Binder Substitutions Against a DUF2846 Domain-Containing Protein

The target is a DUF2846 domain-containing protein from Gammaproteobacteria, possibly only one domain of it: MQAFSHLSLSRRRVGPGLFSSLLAALFLAASFPVQAQDDALPFAKPGEDSAMIVGALGRPAQYIYPVEFIEIDGKNIHPREVMWLEPGEYELTVRAFITNPPGLRSGARSRSNEDNNRITVVVEAGKEYSIGVKYDASRPASRYNTVVYRVEQN
The binder is an 82-residue minibinder, and its starting design is the first running best: MDEDEEEILRLLERIERGEASPEILRRFLRRLVRLARRRGKGELVPNIVRQFRRRIRALEEGPPQAGEESAALARIFAKAVL

In silico complex, binder last:
């Protein structure tokens, strides 16, 4: 059971599945559905007309950790550390790769900082936006926060 | 020019042309890590190794995924180290 019931649609790795929907999915994969194939996701091709969004690097000397992007505007995406978006405004959700954290005994990244793992950005064509999660000991209620720490013209 | 730097730049050109095989990425990774350590950027090394080992594993184990991400990662880390 388990796998199949959460396979049904988006929430479930539904990808290819089982089931009668297997046949329907084959046809629908050719035709549609309505969903996720949807152009609502704002991915763009690399180039001067897109914004490049980079989580791969971080800035270790300043306690800015690399991230992968896991949602755009609340919609799940395949996790990635680099992407190109159409110019626009987006809320990005990230997962940070925190190593040797100053407050290791708190374990903050793993449990709780979903609200701190989001950032709204306005991105422009031809620019590269570097995003990471920054540790800030002066904010005990929200020590890890998603930031844009560098913007460059491509 | 530093020998590692020269090889990194040659490999980057190949990766950007789409020759991002596991073997090419391993050679790039080795040179990049060595150069990063020599230039005092050792703090980048754990992340560089993680990113490239993940990419190499994906290429070895799965169907191909675009060369764009491999090229972008290679450029990003070359820029950070060079």
């Amino acid at each position: 059971m388990q796998a199949f019931s959460h396979l049904s649609l988006s929430r479930r790795r539904v990808g290819p599945g089982l089931f009668s929907s297997l046949l329907a999915a084959l046809f629908l994969a050719a035709s549609f559905p309505v969903q996720a194939q949807d152009d609502a996701l704002p991915f763009a091709k690399p180039g001067e007309d897109s914004a490049m969004i980079v989580g791969a690097l971080g800035r270790p000397a300043q306690y800015i950790y690399p991230v992968e992007f896991i949602e755009i505007d609340g919609k799940n995406i395949h996790p990635r550390e680099v992407m190109w978006l159409e110019p626009g405004e987006y809320e990005l959700t990230v997962r940070a790769f925190i190593t040797n954290p100053p407050g290791l005994r708190s374990g903050a990244r793993s449990r709780s900082n979903e609200d701190n793992n989001r950032i709204t950005v306005v991105v422009e064509a031809g620019k590269e936006y570097s995003i990471g999660v920054k540790y800030d000991a002066s904010r005990p209620a929200s020590r890890y926060n998603t930031v844009v720490y560098r913007v460059e013209q491509n | 020019m530093d020998e590692d730097e020269e090889e990194i730049l040659r490999l980057l050109e190949r990766i950007e042309r789409g020759e991002a095989s596991p073997e090419i990425l391993r050679r790039f990774l080795r040179r990049l890590v060595r150069l990063a350590r020599r230039r005092g950027k050792g703090e980048l090394v754990p992340n560089i190794v993680r990113q490239f080992r993940r990419r190499i594993r994906a290429l070895e184990e799965g169907p191909p995924q675009a060369g764009e991400e491999s090229a972008a990662l290679a450029r990003i880390f070359a820029k950070a180290v060079l």

Every structure and every binding outcome described here is computed by a model; none has been measured.

How is binding affected by Gln51Ser, a substitution in the binder's third helix?

Prediction: negatively, and by a wide margin. In the running best, the binder's Gln51 side chain hydrogen-bonds to the backbone of the target's Ala56 and rests against target Ala56 and Glu81. With serine, the model finds no placement it can trust, so there are no new contacts to read. Serine is polar too, but shorter, and probably can't span the same distance. The starting design remains the running best.

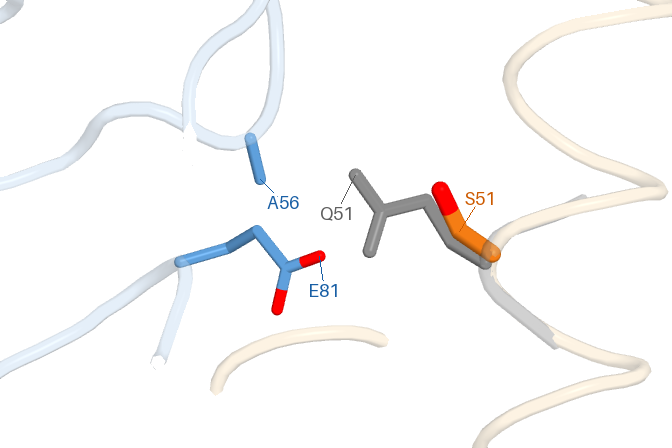
Gln51Ser laid onto the earlier design's pose, with the old side chain gray, the new one orange and target residues Ala56 and Glu81 blue. Dashes in these pictures mark polar contacts in a single prediction; the discussion ignores those that don't recur across predictions.

Does the pair Glu69Trp and Phe77Tyr, both in the binder's fourth helix, improve binding, or is it a liability?

Prediction: it's a liability, and a large one. Glu69 had only a marginal contact with target Val82; its tryptophan replacement lies against target Trp84. Tyr77 keeps Phe77's contacts with target Ala56 and Leu57 and adds a hydrogen bond to the backbone of Ala56. Meanwhile the binder's Gln51 loses its own hydrogen bond to that backbone. The new tyrosine may be displacing Gln51, but the two substitutions can't be separated here. The running best is unchanged.

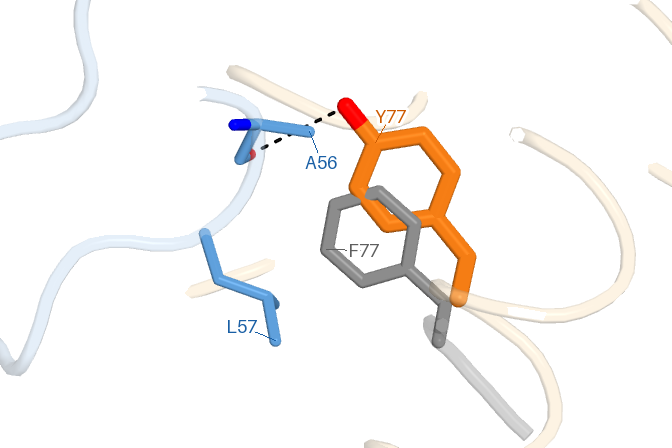
Phe77Tyr, with target residues Ala56 and Leu57.

Is binding better after Ala72Asp, in the binder's fourth helix, or not?

Prediction: not. It's plainly worse. The binder's Ala72 is a small residue sitting against target Trp84. Aspartate gains a hydrogen bond to Trp84 and touches target Met52 and Val82, yet the variant still loses ground. A likely reason is that a negative charge is poorly suited to such largely nonpolar neighbors. Elsewhere, the binder's Ala80 loses its contact with target Leu57. The starting design stays in place.

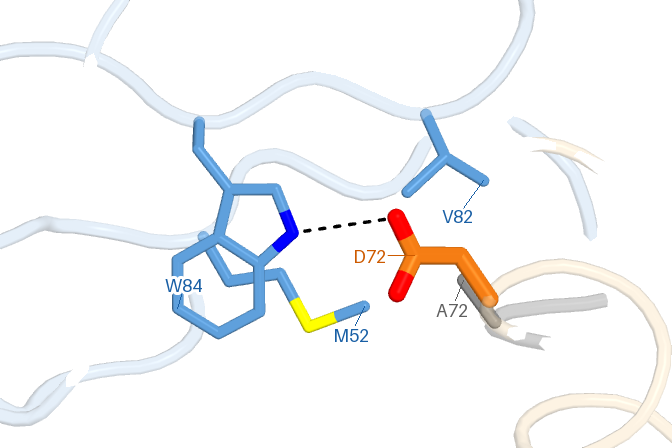
Ala72Asp, with target residues Met52, Val82 and Trp84.

Does Glu68Lys, again in the fourth helix, compromise binding relative to the running best?

Prediction: yes, it compromises it, plainly. Glu68 lies against the target's Pro46, and so does the lysine that replaces it. What differs is the charge, now positive instead of negative, and the whole binder settles in a shifted position. The contact at Pro46 doesn't explain the loss, and the shift makes it hard to assign one. The running best is kept.

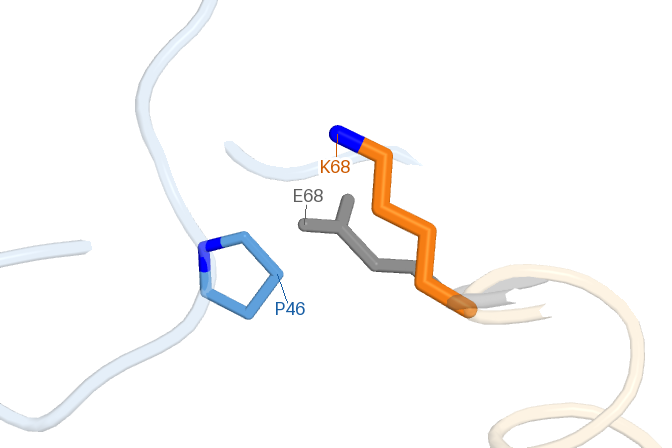
Glu68Lys, with the old binder laid onto the new pose and target residue Pro46 drawn.

Does Leu73Trp strengthen the binding of the binder to the target?

Prediction: no, binding gets much weaker. The binder's Leu73, in the fourth helix, only grazes target Ala56 and Val82. Tryptophan makes a fuller contact with Val82, and the binder's Ile76 reaches Val82 as well. More contact doesn't bring a better prediction here; perhaps the much larger side chain crowds a place with little room. The variant is set aside.

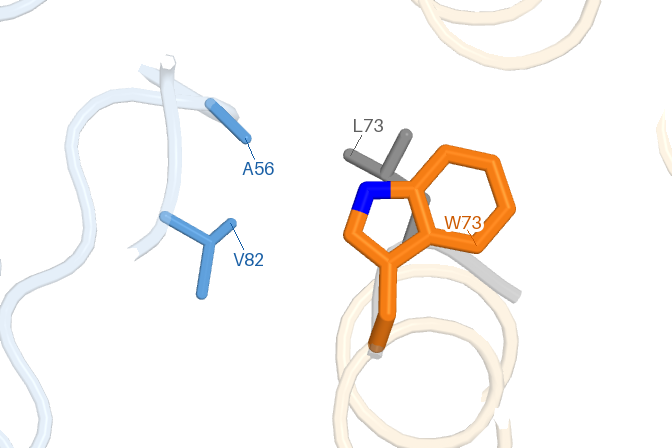
Leu73Trp, with target residues Ala56 and Val82.

Could you give a verdict on Lys79His, near the end of the fourth helix: a help, a hindrance, or neither for binding the target?

Prediction: neither, really. The binder's Lys79 forms a salt bridge with target Glu152, and histidine makes no lasting contact in its place. The binder's Asn47 also loses one of its hydrogen bonds, the one to the backbone of target Leu57. As binding is expected to hold level, the salt bridge seems to contribute little. With no gain, the starting design carries on.

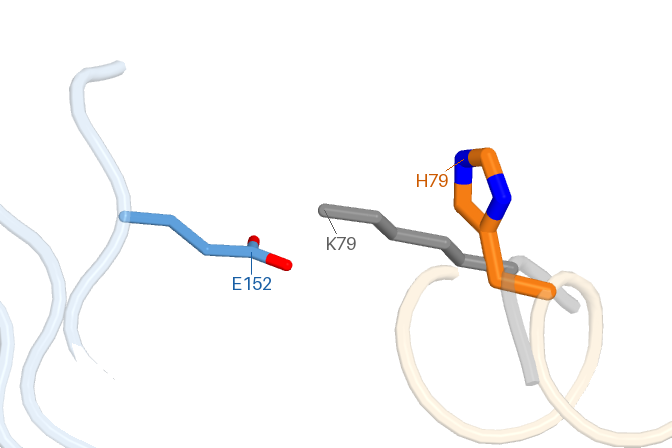
Lys79His, with target residue Glu152.

How is binding affected by Asn47Leu and Arg50Glu, made together in the third helix?

Prediction: negatively, with a large drop. In the running best, the binder's Asn47 hydrogen-bonds to the backbone of target Ala56 and Leu57 and touches target Pro66, while Arg50 lies against target Phe97. The model can't place the double variant dependably. Leucine can't make Asn47's side-chain hydrogen bonds, which may be part of the trouble, but the pair doesn't show how much each substitution costs. Neither is kept.

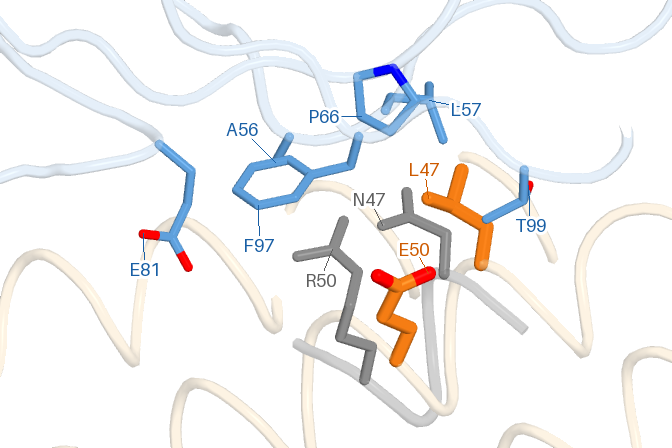
Asn47Leu and Arg50Glu, with target residues Ala56, Leu57, Pro66, Glu81, Phe97 and Thr99.

Does Ala80Gly, at the end of the fourth helix, improve binding, or is it a liability?

Prediction: it's a liability, again a large one. The binder's Ala80 rests against target Leu57; glycine, with no side chain beyond hydrogen, leaves only a trace of that contact. Asn47's hydrogen bond to the backbone of Leu57 disappears too, though it also did so in the neutral Lys79His variant. The lost nonpolar surface may matter, but it looks small beside so large a drop. The running best stands.

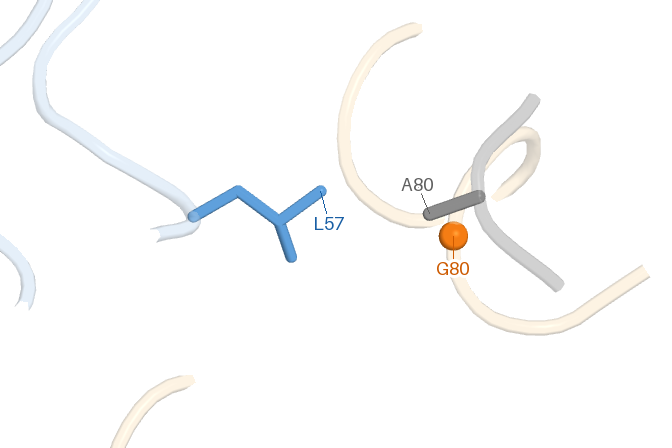
Ala80Gly, with target residue Leu57.

Is binding better after Ile76Lys and Phe77Tyr, neighbors in the fourth helix, or not?

Prediction: not. It's far worse. The binder's Ile76 sits against target Val54 and Leu57, and Phe77 against target Ala56 and Leu57. The variant has no reliable modelled position. Lysine puts a positive charge where a greasy side chain met greasy neighbors, a probable source of trouble, though Phe77Tyr may share the blame. The starting design is still the running best.

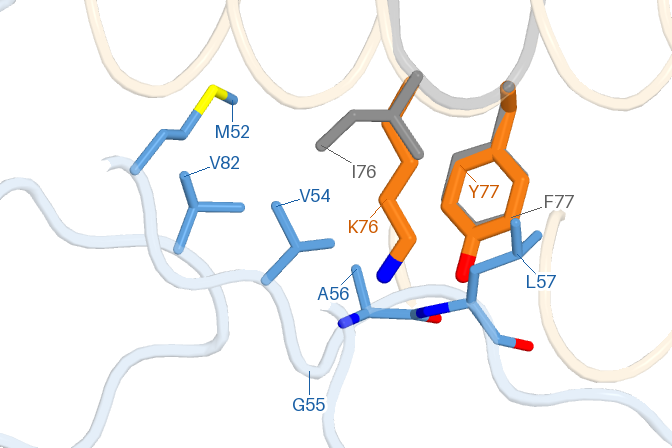
Ile76Lys and Phe77Tyr laid onto the earlier design's pose, with target residues Met52, Val54, Gly55, Ala56, Leu57 and Val82.

Do Glu43Tyr and Glu60Arg, both in the third helix, compromise binding relative to the running best?

Prediction: no, the pair is a plain improvement. Position 43 touches target Pro60 before and after, and position 60 has no lasting target contact either way. The changes appear elsewhere: the binder's Arg55 and Glu69 gain salt bridges with target Glu81 and Arg80, and Gln65 gains a hydrogen bond to the backbone of target Ala44. Lys79's salt bridge with Glu152 is lost. These new charge pairings may help, but which substitution matters is unknown. Both are carried forward in a new running best.

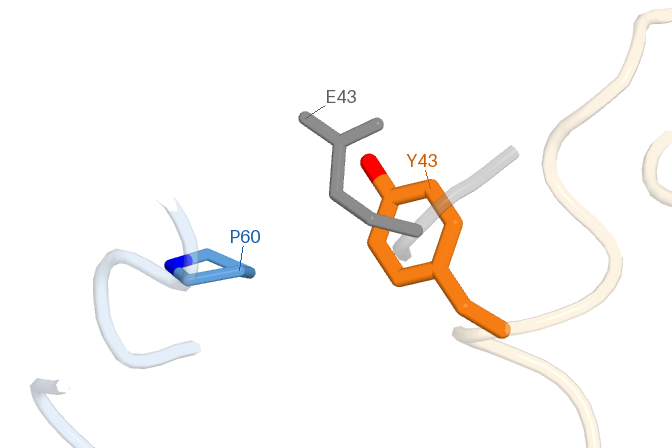
Glu43Tyr, with target residue Pro60.

Does Arg50Gln strengthen the binding of the binder to the target?

Prediction: no, binding gets plainly weaker. The binder's Arg50 lies against target Phe97, and glutamine still does. Arg54 now touches Phe97 too, and Glu69 touches target Arg80. Nothing in these contacts accounts for the loss. Glutamine is shorter and uncharged, so arginine's length or charge may count for something here. The running best keeps Arg50.

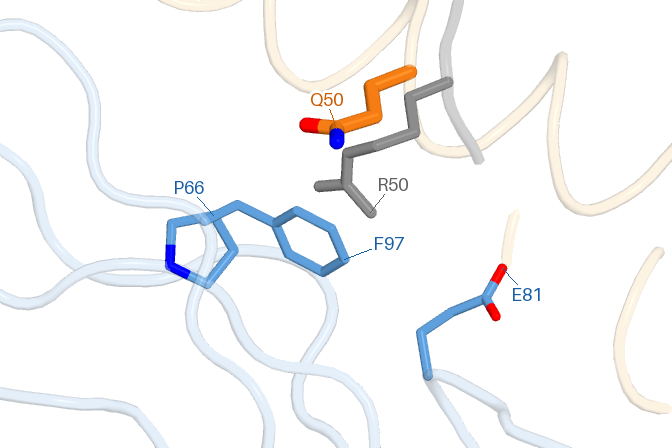
Arg50Gln, with target residues Pro66, Glu81 and Phe97.

Could you give a verdict on Asn47Gln with Glu68Asp: a help, a hindrance, or neither?

Prediction: neither, really. The binder's Gln47 keeps the contact with target Pro66 but loses Asn47's hydrogen bond to the backbone of target Ala56. Asp68 keeps Glu68's contacts with target Pro46 and Trp84, and its negative charge. The level outcome suggests that the lost hydrogen bond isn't decisive, unless the other substitution offsets it. The pair isn't adopted.

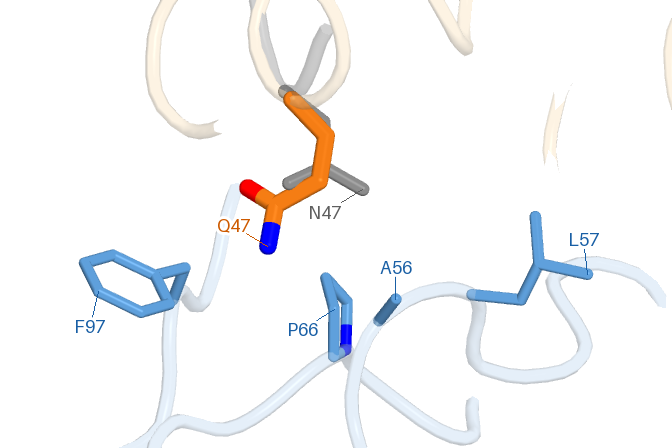
Asn47Gln, with target residues Ala56, Leu57, Pro66 and Phe97.

How is binding affected by Gln51Pro and Arg55Gln, both in the third helix?

Prediction: negatively, by a wide margin. The binder's Gln51 holds the backbone of target Ala56, and Arg55 forms a salt bridge with target Glu81. No trustworthy placement emerges for the variant. Proline can't offer Gln51's side-chain hydrogen bond, and uncharged glutamine can't form Arg55's salt bridge; either loss could contribute. The running best is unchanged.

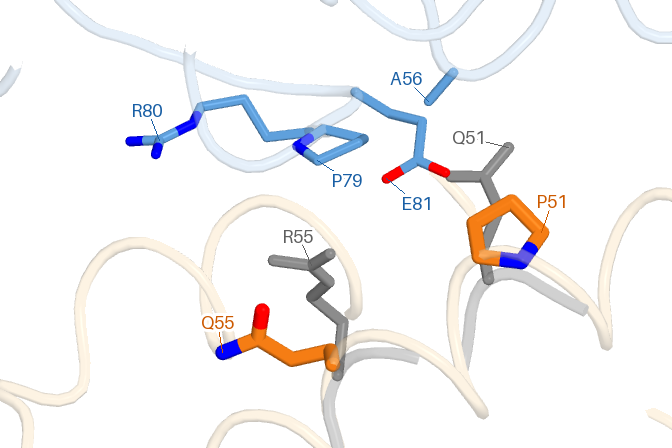
Gln51Pro and Arg55Gln laid onto the earlier design's pose, with target residues Ala56, Pro79, Arg80 and Glu81.

Do Pro63Tyr, in the loop before the fourth helix, and Gln65Glu, just inside that helix, improve binding, or are they a liability?

Prediction: they improve binding, plainly. The binder's Pro63 had no steady target contact, whereas Tyr63 lies against target His78. Gln65 gives up its hydrogen bond to the backbone of target Ala44, and Glu65 only brushes target Phe43 and Arg80. Glu69 now rests on Arg80, letting go of Trp84. The aromatic contact at His78 is a plausible source of the gain, but the two substitutions aren't separated. Both join the running best.

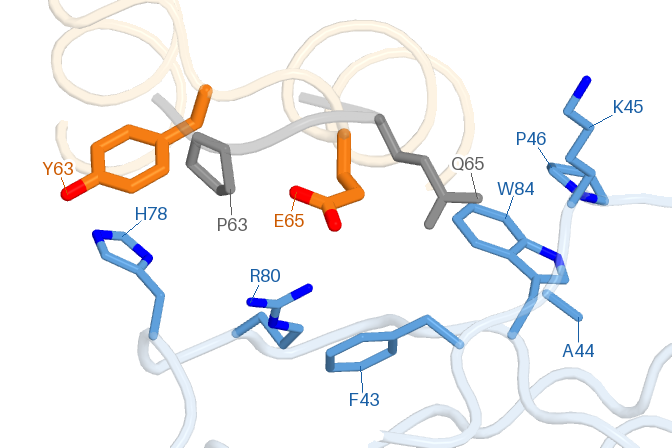
Pro63Tyr and Gln65Glu, with target residues Phe43, Ala44, Lys45, Pro46, His78, Arg80 and Trp84.

Is binding better after Glu69Asp, in the fourth helix, or not?

Prediction: not. It's far worse. The binder's Glu69 both touches target Arg80 and forms a salt bridge with it. Aspartate has the same charge but a shorter side chain, and makes no steady target contact; the likely problem is reach. Gln51 also lets go of the backbone of target Ala56, turning to target Glu81 instead. Glu69 stays in the running best.

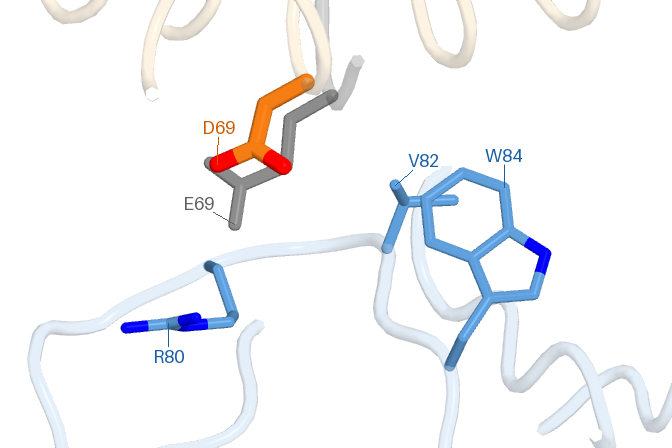
Glu69Asp, with target residues Arg80, Val82 and Trp84.

Do Arg50Gln and Glu69Gly together compromise binding relative to the running best?

Prediction: yes, they compromise it badly. The binder's Arg50 lies against target Phe97, and Glu69 pairs with target Arg80. The model settles on no dependable position for the double variant. Glycine has no charge to pair with Arg80, which probably hurts, while Arg50Gln was already predicted to weaken binding by itself. Both original residues are retained.

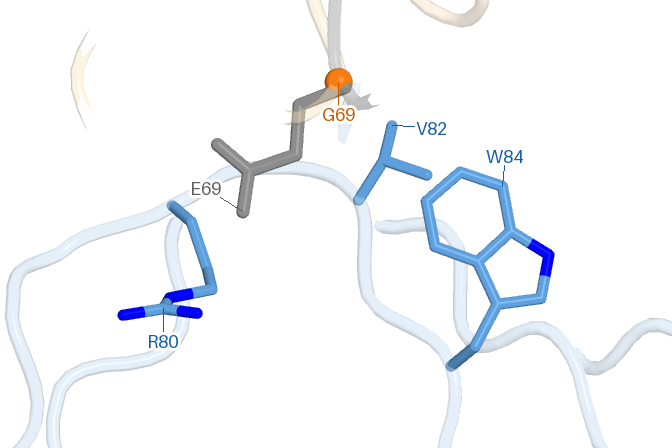
Glu69Gly, with target residues Arg80, Val82 and Trp84.

Does Glu68Tyr strengthen the binding of the binder to the target?

Prediction: yes, it plainly strengthens binding. The binder's Glu68 rested on target Pro46 and Trp84. Tyr68 keeps both, adds target Lys45, and hydrogen-bonds to the backbone of target Ala44. Arg55 trades its salt bridge with target Glu81 for contact with target Arg80. As this is a single substitution, the gain belongs to it; a broad aromatic side chain that can also hydrogen-bond seems to suit this patch. Tyr68 enters the running best.

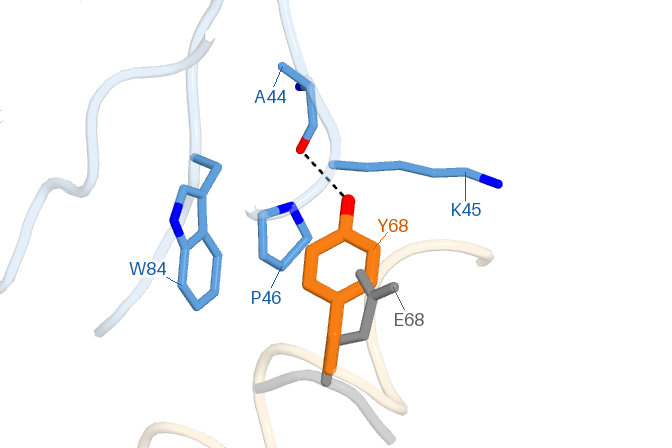
Glu68Tyr, with target residues Ala44, Lys45, Pro46 and Trp84.

Could you give a verdict on Tyr68Gln with Ala72Trp: a help, a hindrance, or neither?

Prediction: a hindrance, and a large one. The binder's Gln68 keeps only a faint touch on target Pro46, losing Tyr68's hydrogen bond to Ala44 and its contacts with Lys45 and Trp84. Trp72 spreads over target Pro46, Val82 and Trp84, but that doesn't rescue the prediction. Losing the aromatic ring at position 68 probably costs something; the share due to Trp72 is unclear. The running best is kept.

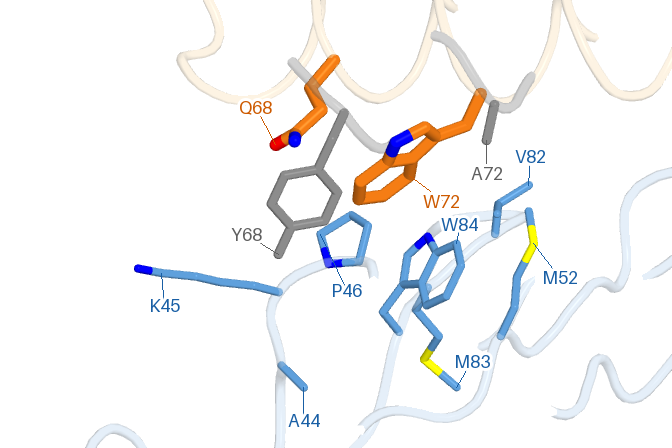
Tyr68Gln and Ala72Trp, with target residues Ala44, Lys45, Pro46, Met52, Val82, Met83 and Trp84.

How is binding affected by Glu69Ile?

Prediction: negatively, to a plain degree. The binder's Ile69 still touches target Arg80 and Val82, as Glu69 did, but it has no charge and so can't keep the salt bridge with Arg80. Tyr68 also loses its hydrogen bond to target Ala44 and its contact with Lys45. The missing charge is the likeliest cause. Glu69 stays.

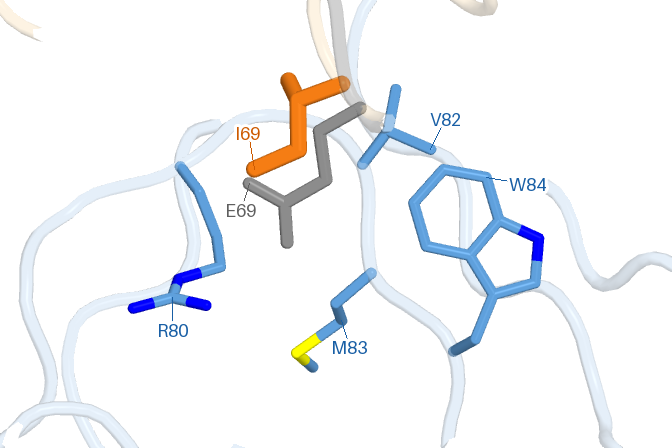
Glu69Ile, with target residues Arg80, Val82, Met83 and Trp84.

The overall best is therefore the starting design plus Glu43Tyr, Glu60Arg, Pro63Tyr, Gln65Glu and Glu68Tyr, predicted to bind far better than the start: MDEDEEEILRLLERIERGEASPEILRRFLRRLVRLARRRGKGYLVPNIVRQFRRRIRALREGYPEAGYESAALARIFAKAVL

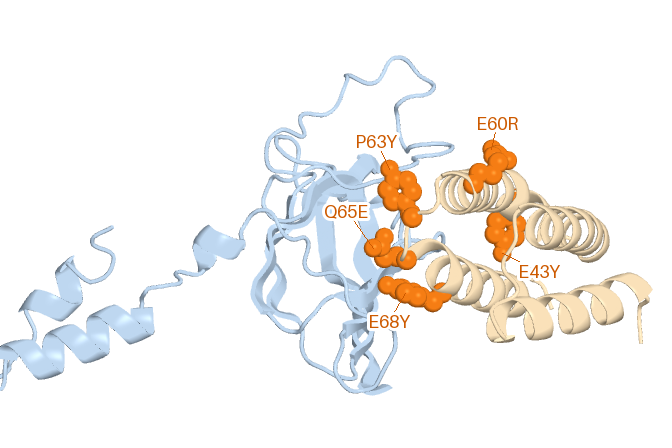
The whole final complex, with the target pale blue, the binder pale orange and side chains that differ from the start as orange spheres.

What does this target want from a binder? In the third helix, the predictions favor glutamine at 51, reaching the backbone of target Ala56, and arginine at 50, beside Phe97. Asn47 looks more tolerant, since glutamine there, paired with Glu68Asp, was neutral. In the fourth helix, they favor glutamate at 69, with both the charge and the length to pair with target Arg80, and tyrosine at 68, over Ala44, Lys45, Pro46 and Trp84. Small alanines suit positions 72 and 80, and leucine suits 73, where tryptophan fared badly. Ile76 and Phe77 face target Val54, Ala56 and Leu57, and keeping them nonpolar looks prudent, though neither was tested alone. Tyr63, against His78, came with a gain it shares with Glu65. The predictions advise against adding charge beside the nonpolar patch, shortening Gln51 or Glu69, and judging a substitution by added contact alone: several variants gained contacts and were still expected to bind worse.